# Designing a minibinder against a phasin family protein

The target is a phasin family protein from a Gammaproteobacteria bacterium, and the sequence used may be a single domain of it.

Target sequence: MFETVGRLNETNAQTFEKLTSVQMEIANLLFEGSTKQLQAWGNARDYSEILAAQSSLSEEYGRKFMDCAQQTLDVVTGARDAYTSLMEQNIEKATENFKRAAPTRAA

The site is a long helical surface running from target Gln23 to Thr72. It mixes hydrophobic side chains, such as Ile26, Trp41, Tyr47, Leu51 and Phe65, with polar ones, such as Gln37, Gln54, Ser55 and Ser58. The binder has 85 residues and three helices.

Starting binder sequence: PSKEKLEKLEKKLDKIKDELEALVEDENLGIPPEEGGKYIEQIFGYFKKVVKNAPDSVVDPFMEFVEFQFKVLKKLLEKEAKKNN

The two are predicted to dock like this:
């Protein structure tokens, strides 16, 4: 009983920590991307080079933002799996307690 | 994102794309038409992929980033076009 409550609380804390970490990575991507963009625009000799740099950065950072999307999905899926596992353990434990209280079932 | 939010965001991206396409067609910028079109399609291809496939917690800051970057880029392109006129 108390062990299950403790594990639920741990699962919630881990999920929150992981989601917060993803949000911090997104903030880092915004800062890093803006910095690289300003550097590329400052080095460009004409507006065709500005568009080429923007296209290249859009590809790189599009992939990085999609990685953050995948991490978010992994965190949500992991939390769901942890809750499911905890539920299965409680059902299994209840079933064993029932068998010990009534061990003679018709075969 | 929700179907309504996705439609709104795609309309925003299409509007920005159309404005950028109109700007790069300006002869005063000196952008070869096929290069300008190629880069614009690549840029917005990645933008739409993120908007369609990412959760709101990723899409919202991403869209703010896109809108800010376009404001700066548009101003740079308009300044050069005006300078040559």

All structures and outcomes here are computed predictions, with no measurement of binding behind them. Each variant is made from the best design so far and compared with it, and every substitution is in the binder.

## 1. Glu27 to Pro

Glu27 lies in the loop after helix 1 and has no steady contact with the target. Changing it to Pro is computed to be neutral, so the starting design is kept. Pro makes no lasting contact either, and the loop apparently accommodates its rigid ring.

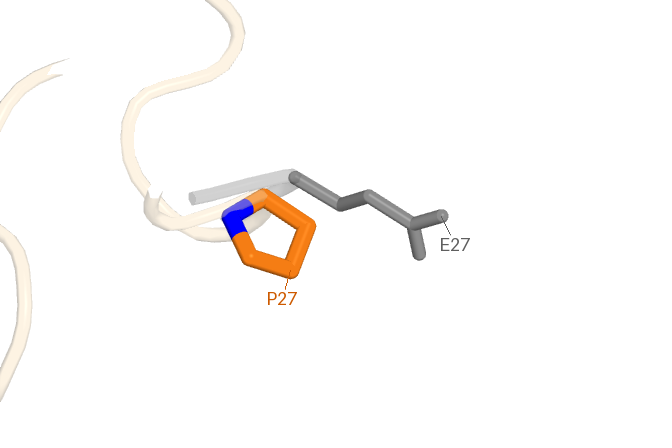
Glu27 to Pro, with no target residue near enough to draw; close-ups show the old side chain in gray, the new one in orange and target residues in blue. Here and below, any dashes link polar atoms that lie close in one sampled model; a bond that most other predictions lack is treated as absent in the text.

## 2. Asn53 to Leu

Asn53, at the end of helix 2, rests against target Met66. The calculation has no real preference between it and Leu, and Asn stays. Leu keeps that contact, while binder Phe65 picks up target Ser34. A hydrophobic neighbor should suit methionine, but this position may be too peripheral to benefit.

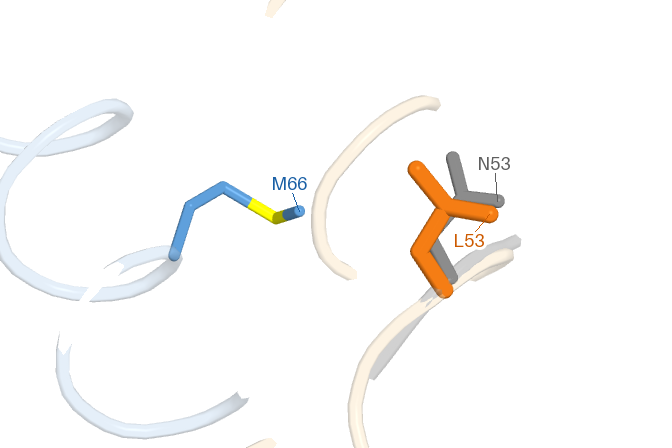
Asn53 to Leu, beside target Met66.

## 3. Ile43 to Phe

In helix 2, Ile43 lies against target Gln54, Ser55 and Ser58. Phe at this position is disfavored by the calculation and is dropped. The variant cannot be placed reliably on the target, so its contacts are unknown. A rigid aromatic ring may be too bulky where the helices approach closely.

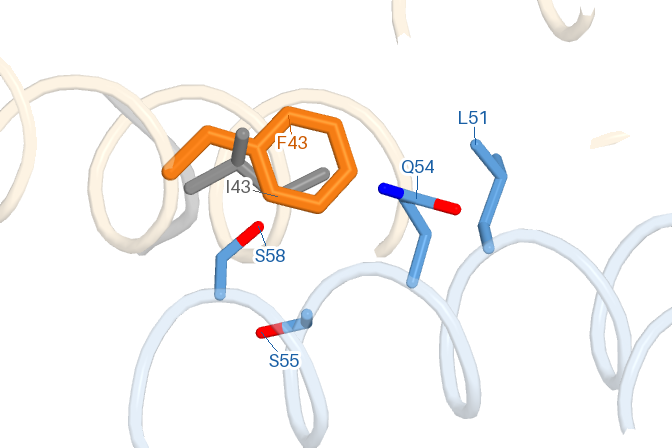
Ile43 to Phe, with target Leu51, Gln54, Ser55 and Ser58.

## 4. Leu29 to Ala and Val50 to Phe

Loop residue Leu29 touches target Tyr47, and Val50 in helix 2 meets target Gly62, Phe65 and Met66. Together, the substitutions are computed to be unfavorable, and neither is kept. The binding arrangement becomes uncertain. Ala could leave Tyr47 less covered, or Phe could crowd the target backbone at Gly62, but their effects cannot be separated.

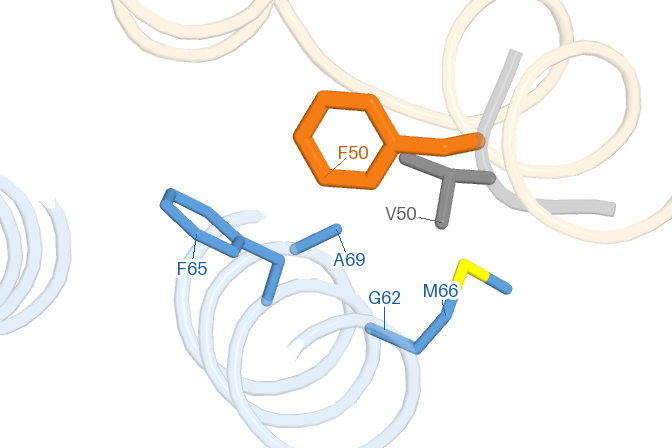
Val50 to Phe, with target Gly62, Phe65, Met66 and Ala69.

## 5. Val58 to Ala

Val58, early in helix 3, nestles among target Phe65, Cys68 and Ala69. The change to Ala is disfavored by the calculation, and Val remains. No dependable model of the complex emerges. Removing the two methyl groups of Val plausibly leaves a gap in this hydrophobic patch.

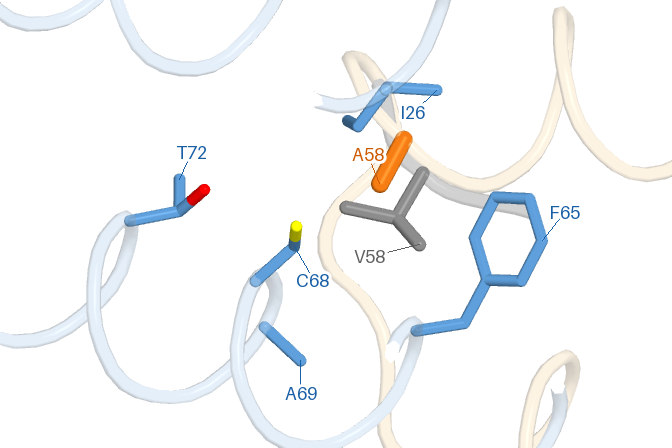
Val58 to Ala, with target Ile26, Phe65, Cys68, Ala69 and Thr72.

## 6. Gln42 to Glu

Gln42 in helix 2 forms a hydrogen bond with target Ser55. Glu is computed to be strongly favorable, and this variant becomes the best design so far. The hydrogen bond persists and no new partner appears. A charged carboxylate may accept the serine's hydrogen better than a neutral amide does, though the contacts alone do not explain so large a gain.

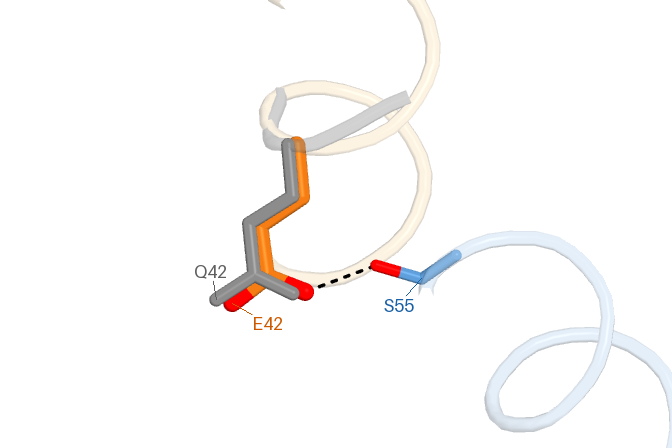
Gln42 to Glu, beside target Ser55.

## 7. Gln69 to Lys

Gln69 in helix 3 lies against target Gln37 and hydrogen bonds to it. The calculation strongly disfavors Lys, so Gln is retained. The variant's position on the target is unresolved. An amide both donates and accepts hydrogen bonds, whereas the Lys side chain only donates and brings a charge that may be costly to bury.

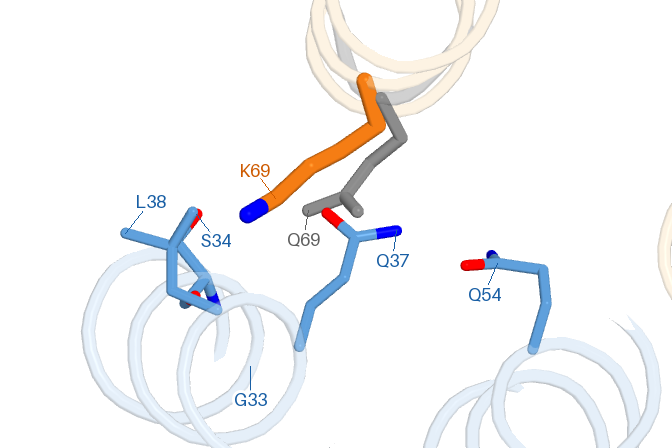
Gln69 to Lys, laid onto the earlier design's pose, with target Gly33, Ser34, Gln37, Leu38 and Gln54.

## 8. Pro61 to Ala

Pro61 in helix 3 sits against target Ile26. Replacing it with Ala is computed to be highly unfavorable, and Pro stays. Ala only grazes target Ile26, Leu30 and Phe65. Nearby, binder Ser57 loses its backbone hydrogen bond to target Gln23, and binder Val58 parts from target Ile26 and Cys68. The ring probably both fills space and shapes the start of the helix, positioning its neighbors.

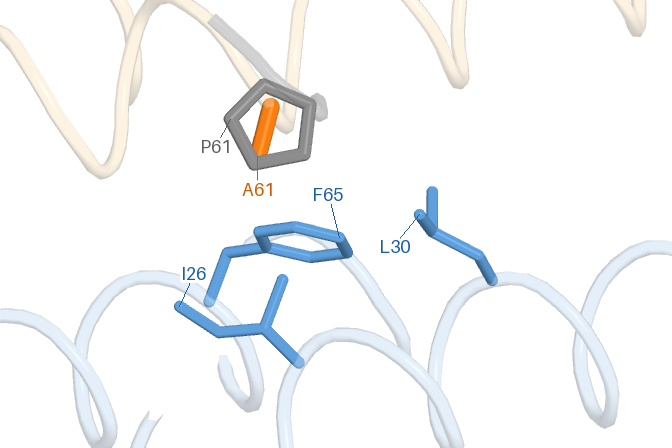
Pro61 to Ala, with target Ile26, Leu30 and Phe65.

## 9. Phe70 to Leu

Phe70 in helix 3 makes no consistent contact with the target. Leu is favored by the calculation and joins Glu42 in the best design so far. It too stays clear of the target, but binder Gln69 gains a hydrogen bond to the backbone of target Gly33, and binder Leu73 reaches target Leu51. The benefit seems indirect, perhaps because a smaller side chain lets helix 3 settle differently.

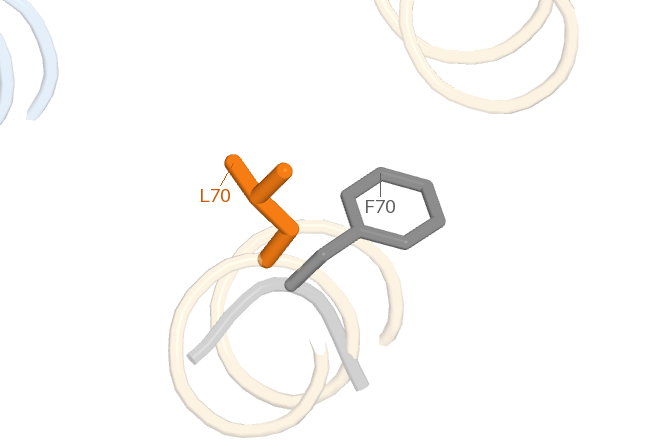
Phe70 to Leu, with no target residue close enough to show.

## 10. Ile43 to Met and Val72 to Pro

Ile43 faces target Gln54, Ser55 and Ser58, while Val72 in helix 3 touches target Trp41. The pair is computed to be favorable, and both substitutions carry forward.

Each new residue keeps its predecessor's partners. Binder Tyr39 gains contact with target Ser55, while binder Val58, Phe65 and Leu77 lose target Cys68, Gly33 and Tyr47, respectively. Flexible Met may fit where rigid Phe did not, and Pro may bend helix 3 beside Trp41. Neither is tested alone, so the gain belongs to the pair.

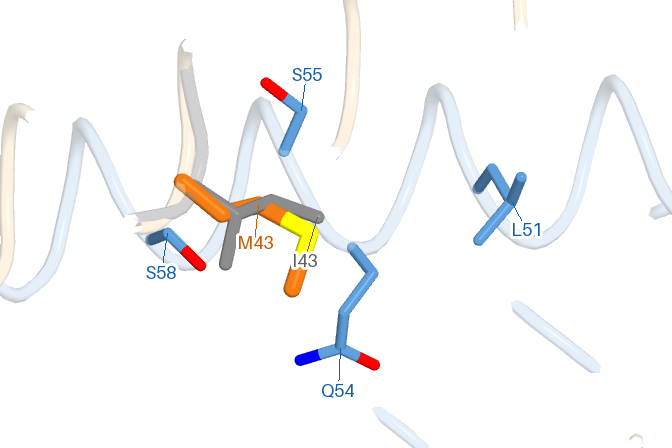
Ile43 to Met, with target Leu51, Gln54, Ser55 and Ser58.

## 11. Tyr39 to Asp

Tyr39 in helix 2 covers target Leu51, Ala52 and Ser55. Asp is computed to make little difference and is not adopted. It still meets Leu51 and Ser55. Binder Ile31 gains target Ser48, binder Ile40 gains target Leu51, and binder Leu73 trades Leu51 for target Gln54. These adjustments may compensate for the missing ring.

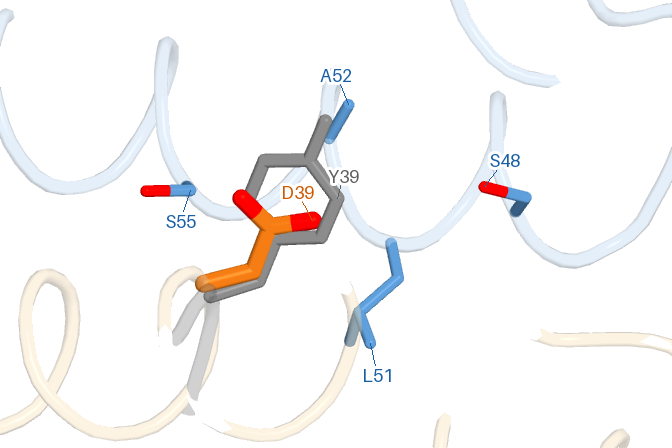
Tyr39 to Asp, with target Ser48, Leu51, Ala52 and Ser55.

## 12. Phe47 to Leu

Phe47 in helix 2 leans on target Ser58. With Leu, the computed outcome is essentially unchanged, so Phe is kept. Leu just brushes Ser58, while binder Leu70 and Leu73 both reach target Gln54, possibly offsetting the reduced contact.

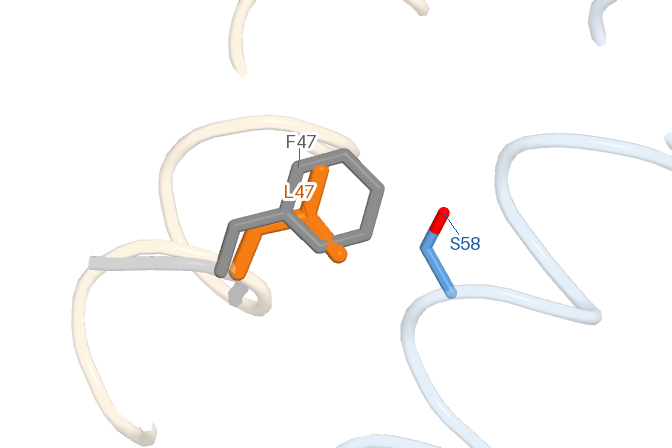
Phe47 to Leu, beside target Ser58.

## 13. Ser57 to Phe

At the start of helix 3, the backbone of Ser57 hydrogen bonds to target Gln23. Phe is neither favored nor disfavored by the calculation, and Ser remains. In place of that bond, Phe spreads over target Val22, Gln23, Ile26 and Thr72, and binder Val58 regains target Cys68. The added packing may simply balance the lost hydrogen bond.

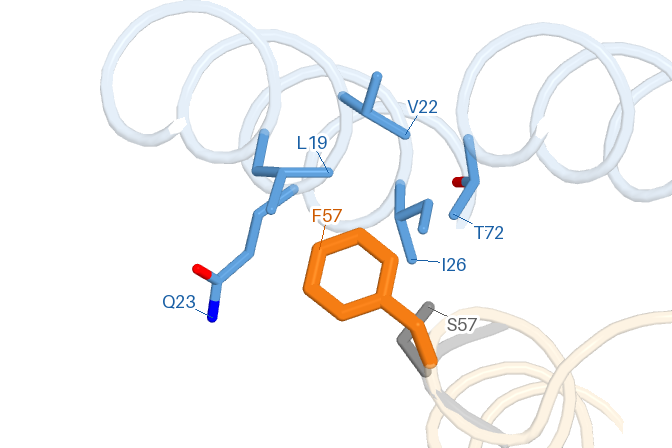
Ser57 to Phe, with target Leu19, Val22, Gln23, Ile26 and Thr72.

## 14. Leu73 to Ala

Leu73 in helix 3 bridges target Trp41 and Leu51. Shortening it to Ala is computed to be unfavorable, so Leu stays. Ala reaches only Trp41, although binder Val58 and Leu77 recover target Cys68 and Tyr47. A methyl group is likely too small to fill the space between these large hydrophobic residues.

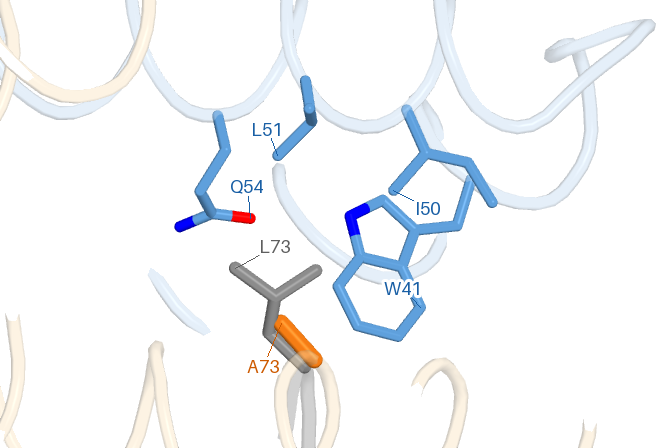
Leu73 to Ala, with target Trp41, Ile50, Leu51 and Gln54.

## 15. Lys49 to Thr

Lys49 in helix 2 has only marginal contact with target Met66. The calculation is indifferent to Thr, which is not taken forward. Its contact is equally faint, suggesting that neither length nor charge matters much here.

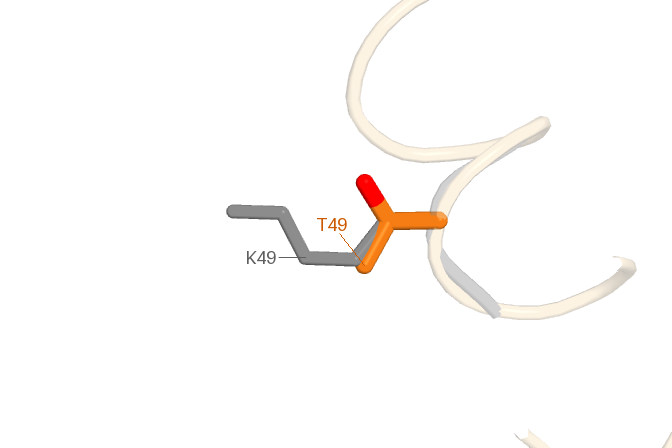
Lys49 to Thr, with no target residue within drawing range.

## 16. Tyr39 to Phe

This substitution removes the hydroxyl from the ring lying over target Leu51, Ala52 and Ser55. It is computed to be neutral, and Tyr is retained. Phe meets the same residues, so the hydroxyl appears dispensable, consistent with the tolerance for Asp.

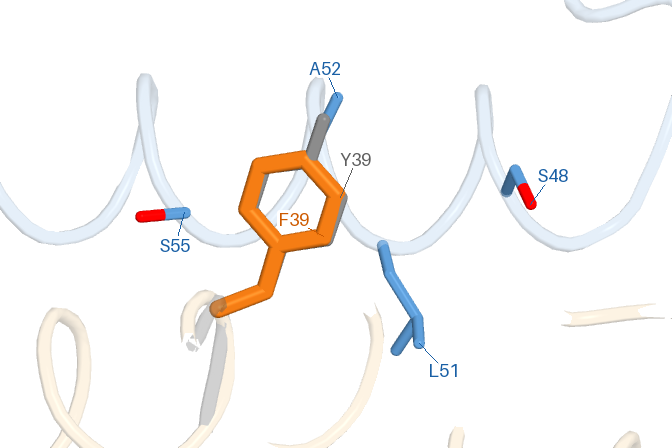
Tyr39 to Phe, with target Ser48, Leu51, Ala52 and Ser55.

## 17. Ala54 to Lys and Phe62 to Val

Ala54, in the loop before helix 3, skims target Met66 and Ala69, while Phe62 in helix 3 contacts target Phe65. The combination is heavily disfavored by the calculation and is discarded. The prediction settles on no trustworthy arrangement. Losing an aromatic pairing could be responsible, as could putting a long charged side chain beside a hydrophobic patch.

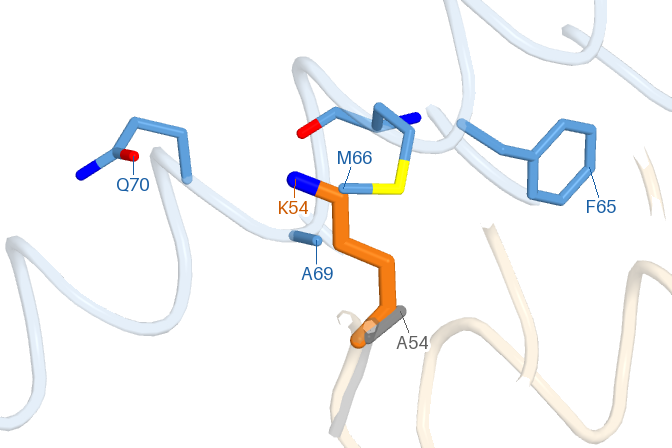
Ala54 to Lys, laid onto the earlier design's pose, with target Phe65, Met66, Ala69 and Gln70.

## 18. Tyr39 to Asp and Asn53 to Glu

Tyr39 touches target Leu51, Ala52 and Ser55, and Asn53 touches target Met66. Making both acidic is computed to have no clear effect, and neither change is kept. Both positions retain their partners. Binder Ile31, Ile40 and Leu73 shift as they did with Asp39 alone, and binder Val24 loses target Leu51. Both positions seem tolerant of quite different chemistry.

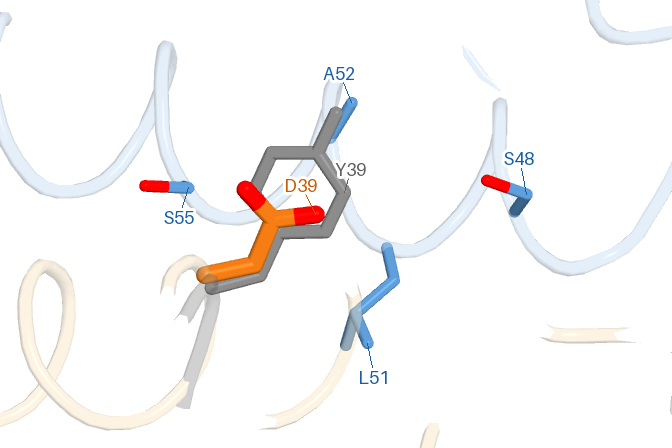
Tyr39 to Asp, with target Ser48, Leu51, Ala52 and Ser55.

## The resulting design

The best design overall is variant 10, carrying Gln42 to Glu, Ile43 to Met, Phe70 to Leu and Val72 to Pro. The calculation strongly favors it over the start and predicts its interface with confidence.

Final binder sequence: PSKEKLEKLEKKLDKIKDELEALVEDENLGIPPEEGGKYIEEMFGYFKKVVKNAPDSVVDPFMEFVEFQLKPLKKLLEKEAKKNN

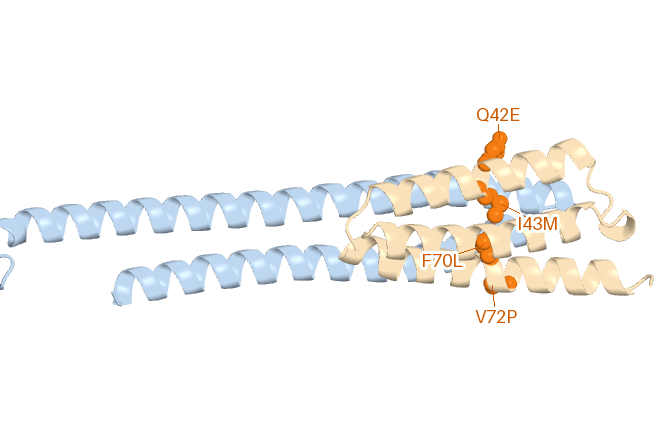
The final complex, with the target in pale blue, the binder in pale orange and side chains that differ from the start as orange spheres.

## What this target wants from a binder

The predictions favor hydrophobic packing at both ends of the site. At one end, binder Val58 meets target Phe65 and Ala69, and binder Pro61 meets target Ile26. At the other, binder Leu73 spans target Trp41 and Leu51. Ala is disfavored at all three positions, most strongly at 61.

Between these patches, the predictions favor specific polar groups: binder Glu42 at target Ser55, and binder Gln69, rather than Lys, among target Gly33, Gln37 and Gln54. Binder position 43 accepts an aliphatic side chain but disfavors Phe, with Met favored as tested alongside Pro72. Just off the interface, Leu is preferred to Phe at binder position 70.

Pairing Ala29 with Phe50, or Lys54 with Val62, in the binder is also predicted to be harmful, though the individual culprits are unknown. Binder positions 27, 39, 47, 49, 53 and 57 tolerate the substitutions tried, with no computed gain even where the contact surface grows.